Client: The target is a regulatory protein from Hyphomicrobiales, possibly a single domain of it. Its sequence is MPRPKVGERRNTPSLRPVAAPRSSNSRAAMFRDVVMLLYATTGRLQRLKRLVASTMNLNSTEYSIVAALYRLDPKAGVRVRDIANYLHMAPENVTTTVGGLVKSKWVVKAFDPNDARAVTVTLHRSARQRIDRLTEELADINDVWFRDMTPAEILQFSKYLERMLDGFDAAYQKASDKFQSPLNRGRDVL

My starting binder, an 83-residue minibinder, is SVRSARRLARRVVRLFFFFGSDERALSFLEAGMEEAAREGPEALRAFRRAFLSLFERRFSRRLRRPEGDDPLYRRVMRRLYRA

This is the structural model for those sequences.
Amino acid sequence: MPRPKVGERRNTPSLRPVAAPRSSNSRAAMFRDVVMLLYATTGRLQRLKRLVASTMNLNSTEYSIVAALYRLDPKAGVRVRDIANYLHMAPENVTTTVGGLVKSKWVVKAFDPNDARAVTVTLHRSARQRIDRLTEELADINDVWFRDMTPAEILQFSKYLERMLDGFDAAYQKASDKFQSPLNRGRDVL
Amino acid sequence: SVRSARRLARRVVRLFFFFGSDERALSFLEAGMEEAAREGPEALRAFRRAFLSLFERRFSRRLRRPEGDDPLYRRVMRRLYRA
């Protein structure tokens, strides 16, 4: 459900728990509503992320990598592949962005002690201190944003989000099969 | 299961540090312990170990004083080891 309209609060029974959908039209409408709410929520989250990143002179991608390293907090560093997998980004994009972050002293590169062919990445010490302070400030903001949800609801919401992430590759493959034309590739039977 | 309890512990630690309110953070710990307990005593023990390990790693990086002196740390320990 999108954010409430400006200056208006809906107290109608239609905003209370609705009986389970009983028709395909009702189910389709509810599905479209969920997708639109997800768009609106992730758009707001990205807007907040850009604000936070700009206060640190980072673009959104740079901030995402720095935040990922902080959250993963590995003692031996994190491989570029692991960062890319965590963020759902192309590895070459992560490699390029990390290069800039090294120059700006946000991160440090090293060789993986267990695989000399692999480069690992960690936060620069000064970067970690800045992110520690930011995390405390963001925690207060998160308290405001989630004020109307209980801990149990938020925990369950986290599980739903993980299920959606786990299902994405299969859904994307089905979409690719349906909307990308394998027949136009000459169908290797030629 | 032990594997699902460890996954739950990771979620709960992440949410614990996502919010600024100590009461809210402790409520996440309580909710996680209740869920693990519903799966049985083995799952609860696995949850406690995993949560403590992850929690201390993140919490100790922010401390310069003995771990037992921090009021939040003590509240977490009381929650983890009460029935």
């Amino acid at each position: 459900m999108p954010r409430p309209k400006v200056g208006e609060r809906r107290n109608t029974p239609s905003l209370r728990p609705v009986a389970a959908p009983r028709s395909s039209n009702s189910r389709a409408a509810m599905f479209r509503d969920v997708v639109m709410l997800l768009y609106a929520t992730t758009g707001r989250l990205q807007r907040l992320k850009r604000l936070v990143a700009s206060t640190m002179n980072l673009n959104s991608t740079e901030y995402s990598i720095v935040a990922a390293l902080y959250r993963l907090d590995p003692k031996a560093g994190v491989r570029v592949r692991d960062i890319a997998n965590y963020l759902h980004m192309a590895p070459e994009n992560v490699t390029t962005t990390v290069g800039g972050l090294v120059k700006s002293k946000w991160v440090v590169k090293a060789f993986d002690p267990n695989d000399a062919r692999a480069v690992t990445v960690t936060l620069h010490r000064s970067a970690r201190q800045r992110i520690d302070r930011l995390t405390e400030e963001l925690a207060d903001i998160n308290d405001v944003w989630f004020r109307d949800m209980t801990p149990a609801e938020i925990l369950q919401f986290s599980k739903y989000l993980e299920r959606m992430l786990d299902g994405f590759d299969a859904a994307y493959q089905k979409a690719s099969d349906k909307f990308q034309s394998p027949l136009n590739r000459g169908r290797d039977v030629l | 299961s032990v594997r699902s309890a460890r996954r739950l512990a990771r979620r709960v630690v992440r949410l614990f540090f996502f919010f600024g309110s100590d009461e809210r953070a402790l409520s996440f710990l309580e909710a996680g312990m209740e869920e693990a307990a519903r799966e049985g005593p083995e799952a609860l023990r696995a949850f406690r170990r995993a949560f403590l390990s992850l929690f201390e790693r993140r919490f100790s990086r922010r401390l310069r004083r003995p771990e037992g002196d921090d009021p939040l740390y003590r509240r977490v320990m009381r929650r983890l080891y009460r029935a």

Where does it sit?

Consultant: On a mostly helical surface of the target, running from Ala139 to Asp166, with Tyr70, Asp73 and Arg128 alongside. The structures and the effects I describe all come from computation, with nothing measured.

Client: The first step is Arg11Met, in the binder's first helix. The arginine packs against the target's Leu155 and Lys159 and forms a salt bridge with Glu162.

Consultant: This design is predicted to bind better and becomes the current lead. Methionine gives up the salt bridge but lies against all those residues and target Ser158. An uncharged, flexible chain probably suits Leu155 and avoids placing a positive charge beside Lys159.

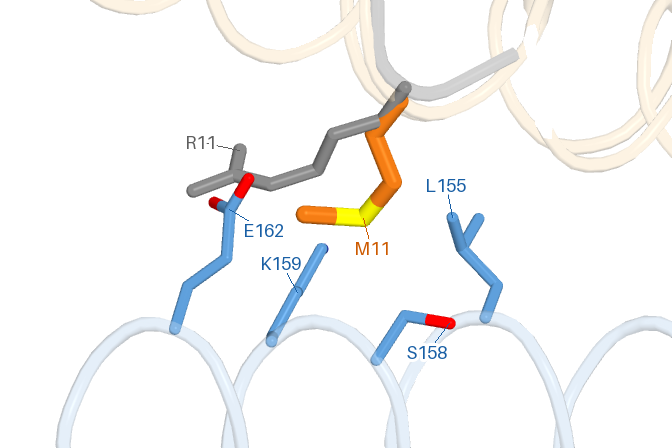
Arg11Met beside Leu155, Ser158, Lys159 and Glu162, with the old side chain gray, the new one orange and the target's residues blue. Each close-up shows one of several predicted models, with close polar atoms joined by dashes; some don't hold up in repeat predictions, and the text doesn't count them.

Client: What about Phe18Trp in helix 1, with Ser27Asn, Phe28Tyr and Glu35Gln in helix 2? Phe18 rests on the target's Asn142 and Phe146, Ser27 on Pro151, and Phe28 on Pro151 and Ile154, while Glu35 pairs with Lys159.

Consultant: The combination is predicted to bind far worse, so it is dropped. Trp18 keeps the old contacts, Asn27 only grazes Pro151, Tyr28 adds target Leu155, and Gln35 turns the salt bridge into a hydrogen bond. These modest shifts don't explain so large a loss, and no single substitution can be blamed.

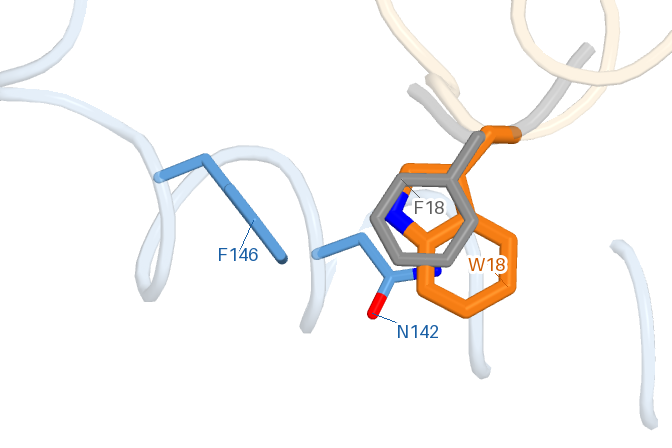
Phe18Trp with the target's Asn142 and Phe146.

Client: Arg24Met removes a helix 2 residue that forms a salt bridge with target Asp143. What happens?

Consultant: Predicted binding is about the same, and Arg24 stays. Methionine merely brushes the target's Asp143, Met149, Pro151 and Ile154, so the salt bridge appears dispensable.

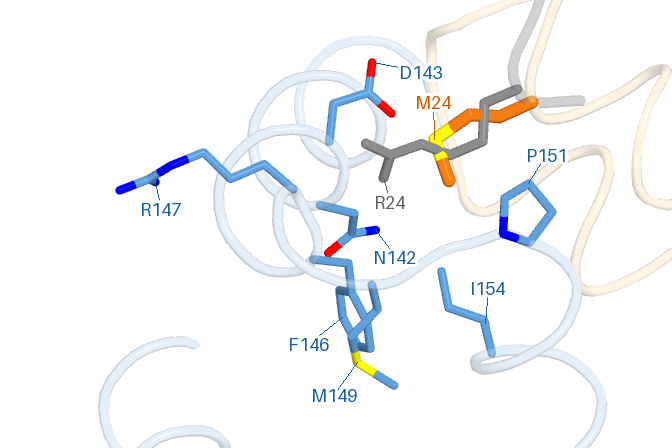
Arg24Met among target residues including Asp143, Met149, Pro151 and Ile154.

Client: And Ser27Gly, where the serine packs against target Pro151?

Consultant: The glycine version is predicted to bind better and takes over as the current lead. It hardly touches Pro151, and binder Leu15 loses contact with target Ile154, so the contacts don't account for the gain. Possibly removing the side chain lets helix 2 settle more comfortably against the proline.

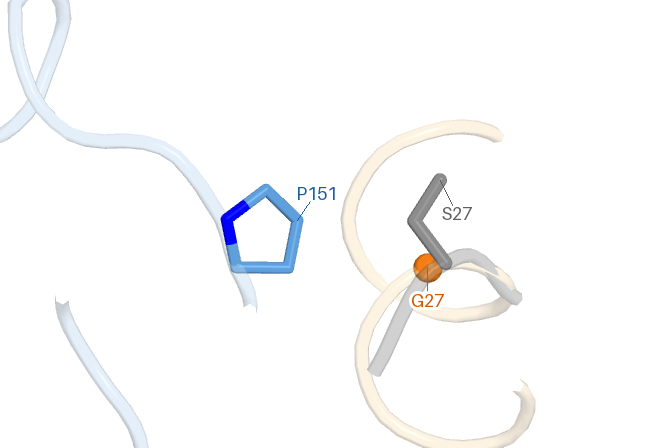
Ser27Gly next to the target's Pro151.

Client: Next come Ser21Asn, Asp22Pro, Phe28Ile and Arg62Tyr. Ser21, in the loop after helix 1, hydrogen-bonds through its backbone to target Asp143, and Asp22 has no steady partner. Phe28 covers the target's Pro151 and Ile154, and Arg62, in helix 3, pairs with Glu136.

Consultant: Together they give a design predicted to bind better, and all four enter the current lead. Asn21 keeps the backbone bond, Pro22 stays clear of the target, Ile28 packs only on Pro151, and Tyr62 grazes target Tyr70. Binder Leu15 and Arg24 now reach Ile154, though Arg24 loses a hydrogen bond to target Met149's backbone. Proline may steady the start of helix 2, but the credit belongs to the group.

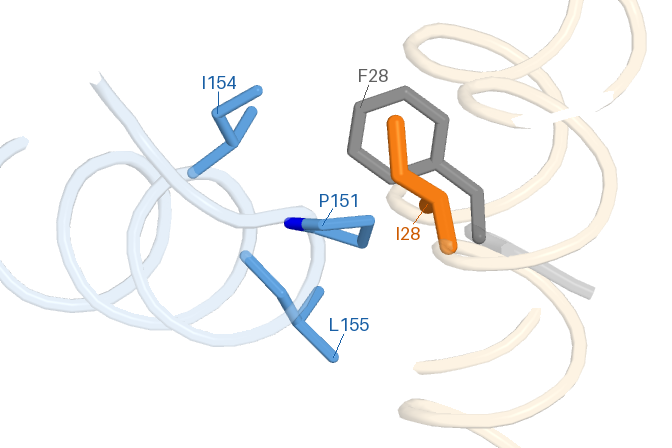
Phe28Ile with the target's Pro151, Ile154 and Leu155.

Client: How about Phe19Asp, Gly20Ala, Ala31Leu and Tyr62Ser? In the loop, Phe19 packs against the target's Asn142, Asp143, Phe146 and Ile154, and Gly20's backbone hydrogen-bonds to Ala139 and Asp143. Ala31, in helix 2, meets target Ala152, and Tyr62 skims Tyr70.

Consultant: That variant is predicted to bind far worse and is discarded. It has no reliable placement on the target, so I can't describe new contacts. Replacing an aromatic ring with a negative charge beside Asp143 and hydrophobic residues is a plausible cause, and alanine might distort the loop, but neither is tested alone.

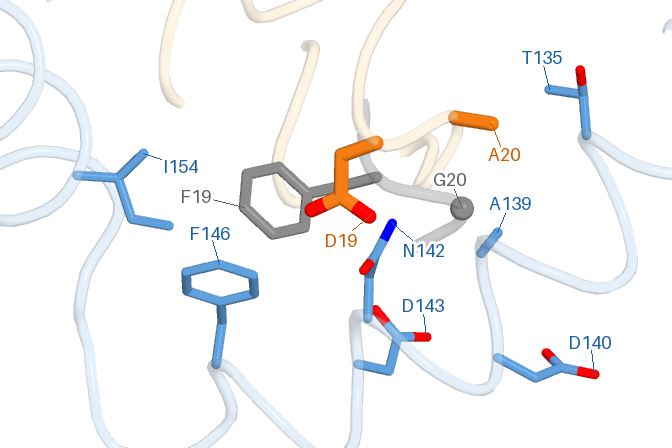
Phe19Asp and Gly20Ala near target residues including Ala139, Asn142, Asp143, Phe146 and Ile154.

Client: Take Val13Ile, Asn21Asp, Ala31Val and Tyr62Arg. Val13, in helix 1, has no steady target contact. Asn21 bonds to the target's Asp143, Ala31 sits on Ala152, and Tyr62 lightly touches Tyr70.

Consultant: The set is predicted to bind about as well as the current lead and isn't kept. Ile13 stays out of contact, and Asp21 retains the bond, which uses the backbone and so can survive a change of side chain. Val31 adds the target's Pro151 and Leu155, while Arg62 hydrogen-bonds to Tyr70 and pairs with Glu136. The extra contacts bring no net gain.

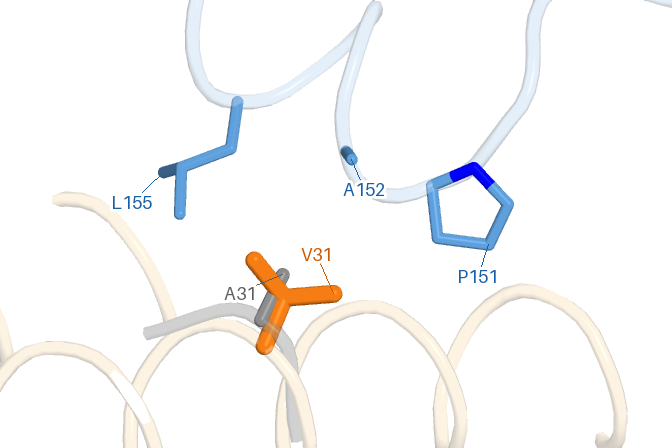
Ala31Val with the target's Pro151, Ala152 and Leu155.

Client: What does Arg24Ile do? The arginine now has a salt bridge with target Asp143, a hydrogen bond to its backbone, and packing against Ile154.

Consultant: It leaves predicted binding essentially unchanged, so arginine remains. Isoleucine makes only glancing contact with the target's Asp143, Pro151 and Ile154. As with methionine, the polar bonds seem to add little, perhaps because water competes for them.

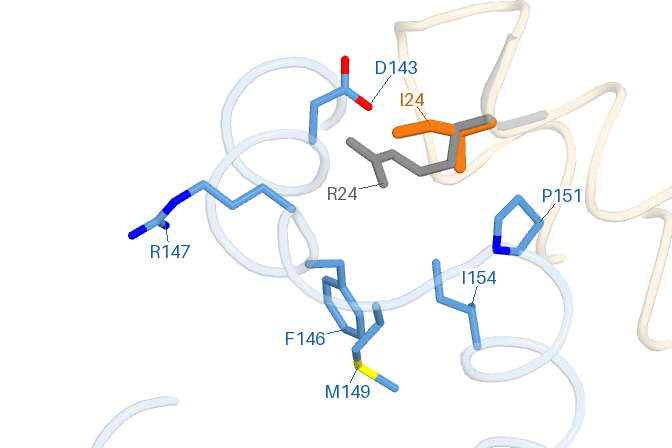
Arg24Ile among target residues including Asp143, Pro151 and Ile154.

Client: Glu35Asp shortens a side chain that both packs against target Lys159 and forms a salt bridge with it. Does length matter?

Consultant: The two are predicted to bind about equally, and Glu35 stays. Aspartate loses the packing but keeps the bridge, probably because lysine is flexible enough to meet either acid.

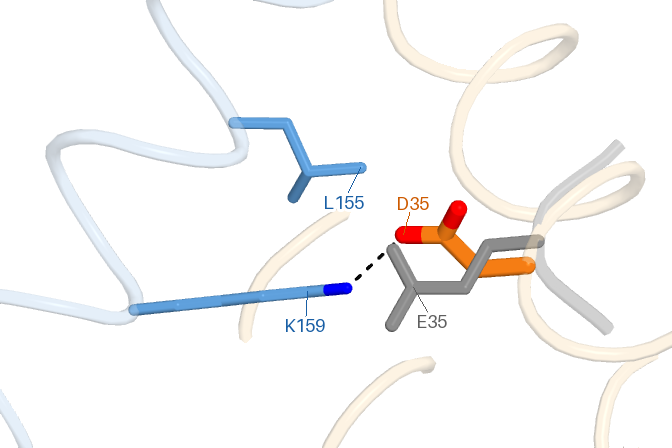
Glu35Asp with the target's Leu155 and Lys159.

Client: And Arg82Ala, in the binder's tail, where the arginine has no steady target contact?

Consultant: No real difference in binding is predicted, and it isn't adopted. Alanine is also out of contact, as suits a position away from the interface.

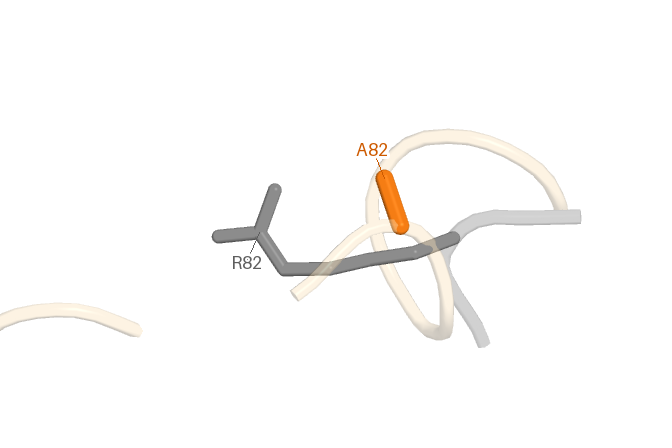
Arg82Ala, with no target residue close enough to be drawn.

Client: Now Arg57Lys, in helix 3. Arg57 pairs with target Asp73 in the starting design but has no steady partner in the current lead.

Consultant: Lysine is predicted to bind much like arginine, so the lead stands. It finds no steady partner either, and a new hydrogen bond from binder Tyr62 to target Tyr70 brings no evident benefit.

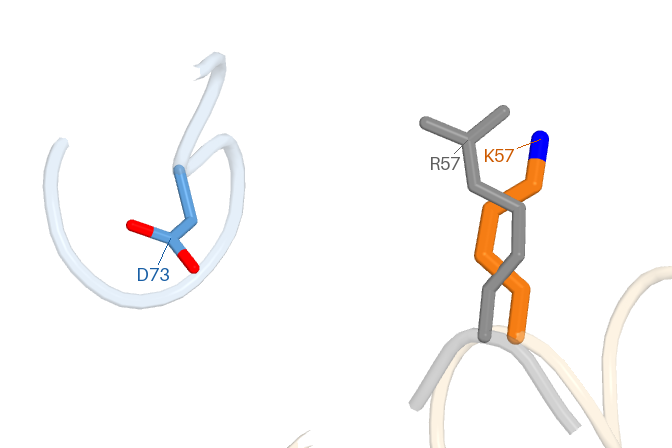
Arg57Lys near the target's Asp73.

Client: Consider Met11Arg, Gly27Ser, Ile28Leu and Tyr62Arg. Met11 lies along the target's Leu155, Ser158, Lys159 and Glu162. Gly27 grazes Pro151, Ile28 packs against it, and Tyr62 skims Tyr70.

Consultant: This one is predicted to bind worse and is set aside. Arg11 hydrogen-bonds to target Ser158 and pairs with Glu162, Ser27 packs on Pro151, Leu28 adds Ile154 and Leu155, and Arg62 pairs with Glu136. However, binder Arg7 loses its salt bridge to target Asp166, and binder Leu8 leaves Leu155. The changes at 11 and 27 undo substitutions that each helped alone, making them the likely causes.

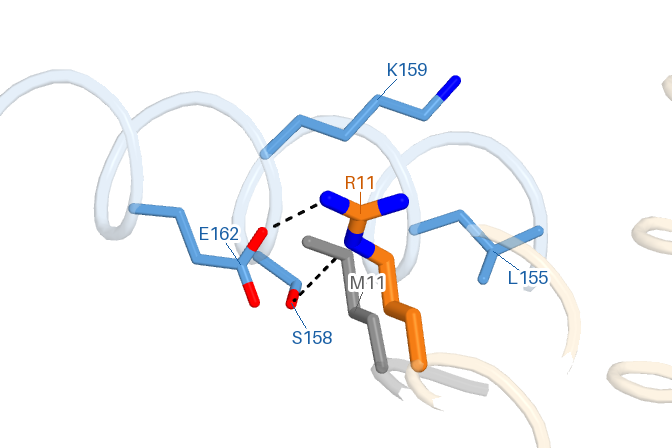
Met11Arg with the target's Leu155, Ser158, Lys159 and Glu162.

Client: What of Arg7Glu, Leu8Asn and Met11Ala in helix 1, plus Arg57Ala? Arg7 forms salt bridges with the target's Glu162 and Asp166, Leu8 packs on Leu155, Met11 spans Leu155 to Glu162, and Arg57 has no steady contact.

Consultant: With these, the design is predicted to bind worse, so none is retained. Glu7 and Ala57 have no steady contacts, Asn8 hydrogen-bonds to target Lys159, and Ala11 scarcely reaches Leu155. Binder Arg24 also comes off target Ile154. Uncovering Leu155 and putting an acid near acidic target residues could both contribute.

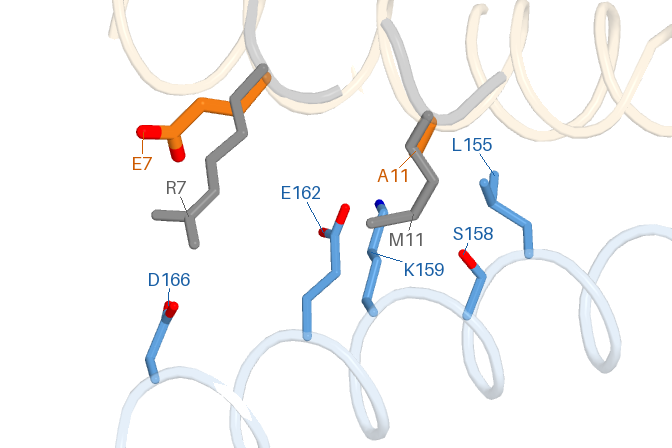
Met11Ala and Arg7Glu with the target's Leu155, Ser158, Lys159, Glu162 and Asp166.

Client: And Arg7Lys by itself, at that same position bridging the target's Glu162 and Asp166?

Consultant: Predicted binding holds about level, and Arg7 stays. Lysine pairs only with Glu162, which suggests that a positive charge suffices without reaching Asp166.

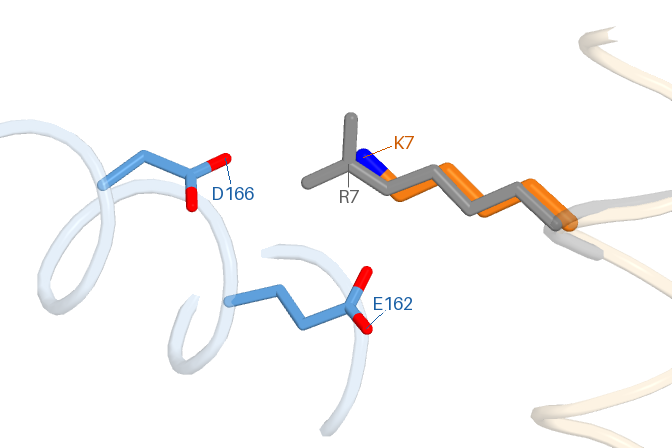
Arg7Lys with the target's Glu162 and Asp166.

Client: Arg61Asn is in helix 3, where the arginine pairs with target Asp73 but also lies near the like-charged Arg128. How does it fare?

Consultant: It is predicted to bind neither better nor worse to any clear degree, and isn't carried forward. Asparagine only brushes target Asp132. Losing an attraction and a repulsion together may roughly cancel out.

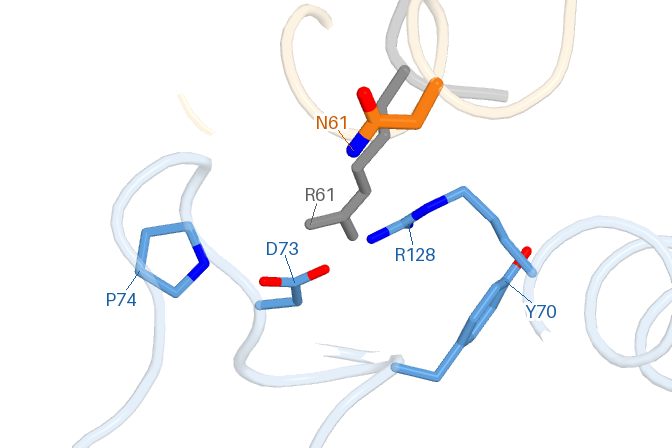
Arg61Asn near the target's Tyr70, Asp73, Pro74 and Arg128.

Client: What about Arg57Gly, removing a side chain that has no steady target contact?

Consultant: The binding prediction is about the same, and the lead keeps Arg57. Glycine makes no steady contact either. Binder Gly20 loses its backbone bond to target Ala139, apparently at little cost.

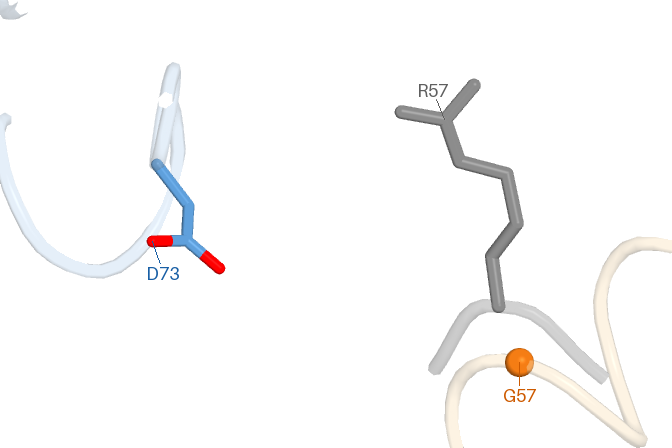
Arg57Gly near the target's Asp73.

Client: Then Val12Ile, Phe18His, Ala31Glu and Tyr62Trp. Val12, in helix 1, grazes target Leu155. Phe18 packs on the target's Asn142 and Phe146, with a backbone bond to Asn142. Ala31 meets Ala152, and Tyr62 skims Tyr70.

Consultant: The result is predicted to bind far worse and is not taken up. Its position on the target is too uncertain to read contacts from. Histidine may cover Phe146 poorly, and glutamate would bring charge to a nonpolar patch, but their effects can't be separated.

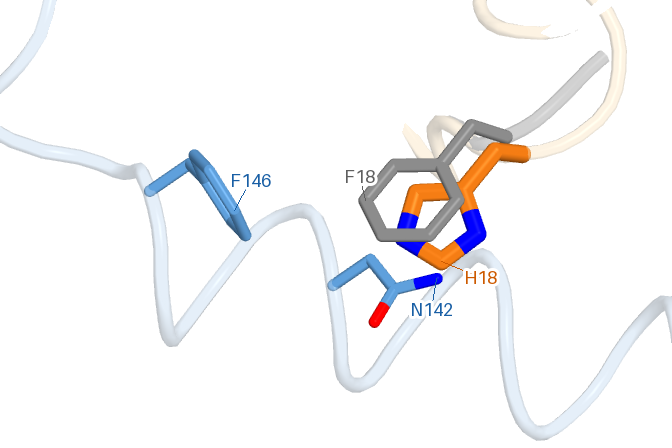
Phe18His, laid onto the earlier design's pose, with the target's Asn142 and Phe146.

Client: Which design comes out best overall?

Consultant: The one carrying Arg11Met, Ser21Asn, Asp22Pro, Ser27Gly, Phe28Ile and Arg62Tyr. It is predicted to bind far better than the start, with a confidently modelled interface. Its sequence is SVRSARRLARMVVRLFFFFGNPERALGILEAGMEEAAREGPEALRAFRRAFLSLFERRFSRYLRRPEGDDPLYRRVMRRLYRA

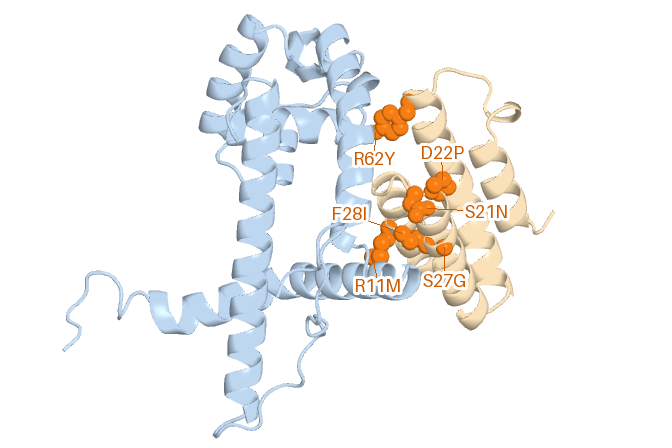
The whole final complex, with the target pale blue, the binder pale orange and the side chains that differ from the start as orange spheres.

Client: So what does this target want from a binder?

Consultant: The predictions favor nonpolar cover over the target's Phe146, Pro151, Ile154 and Leu155. The clearest preferences are binder Met11 along Leu155 and Lys159, and Gly27 beside Pro151, since each helps alone. Leu8, Leu15, Phe18, Phe19 and Ile28 supply further packing, with alanine or valine at 31, while the backbone at 20 and 21 hydrogen-bonds to target Asp143.

Around that core, the models accept either arginine or lysine at binder position 7, facing target Glu162, and either acid at 35, facing Lys159. Positions 24, 57, 61 and 82 tolerate the substitutions tried, and extra salt bridges are no guarantee of improvement.

The predictions argue against replacing Phe18 or Phe19, putting acids at 7 or 31, and stripping the nonpolar cover from Leu155, although each of those warnings rests on substitutions made in groups.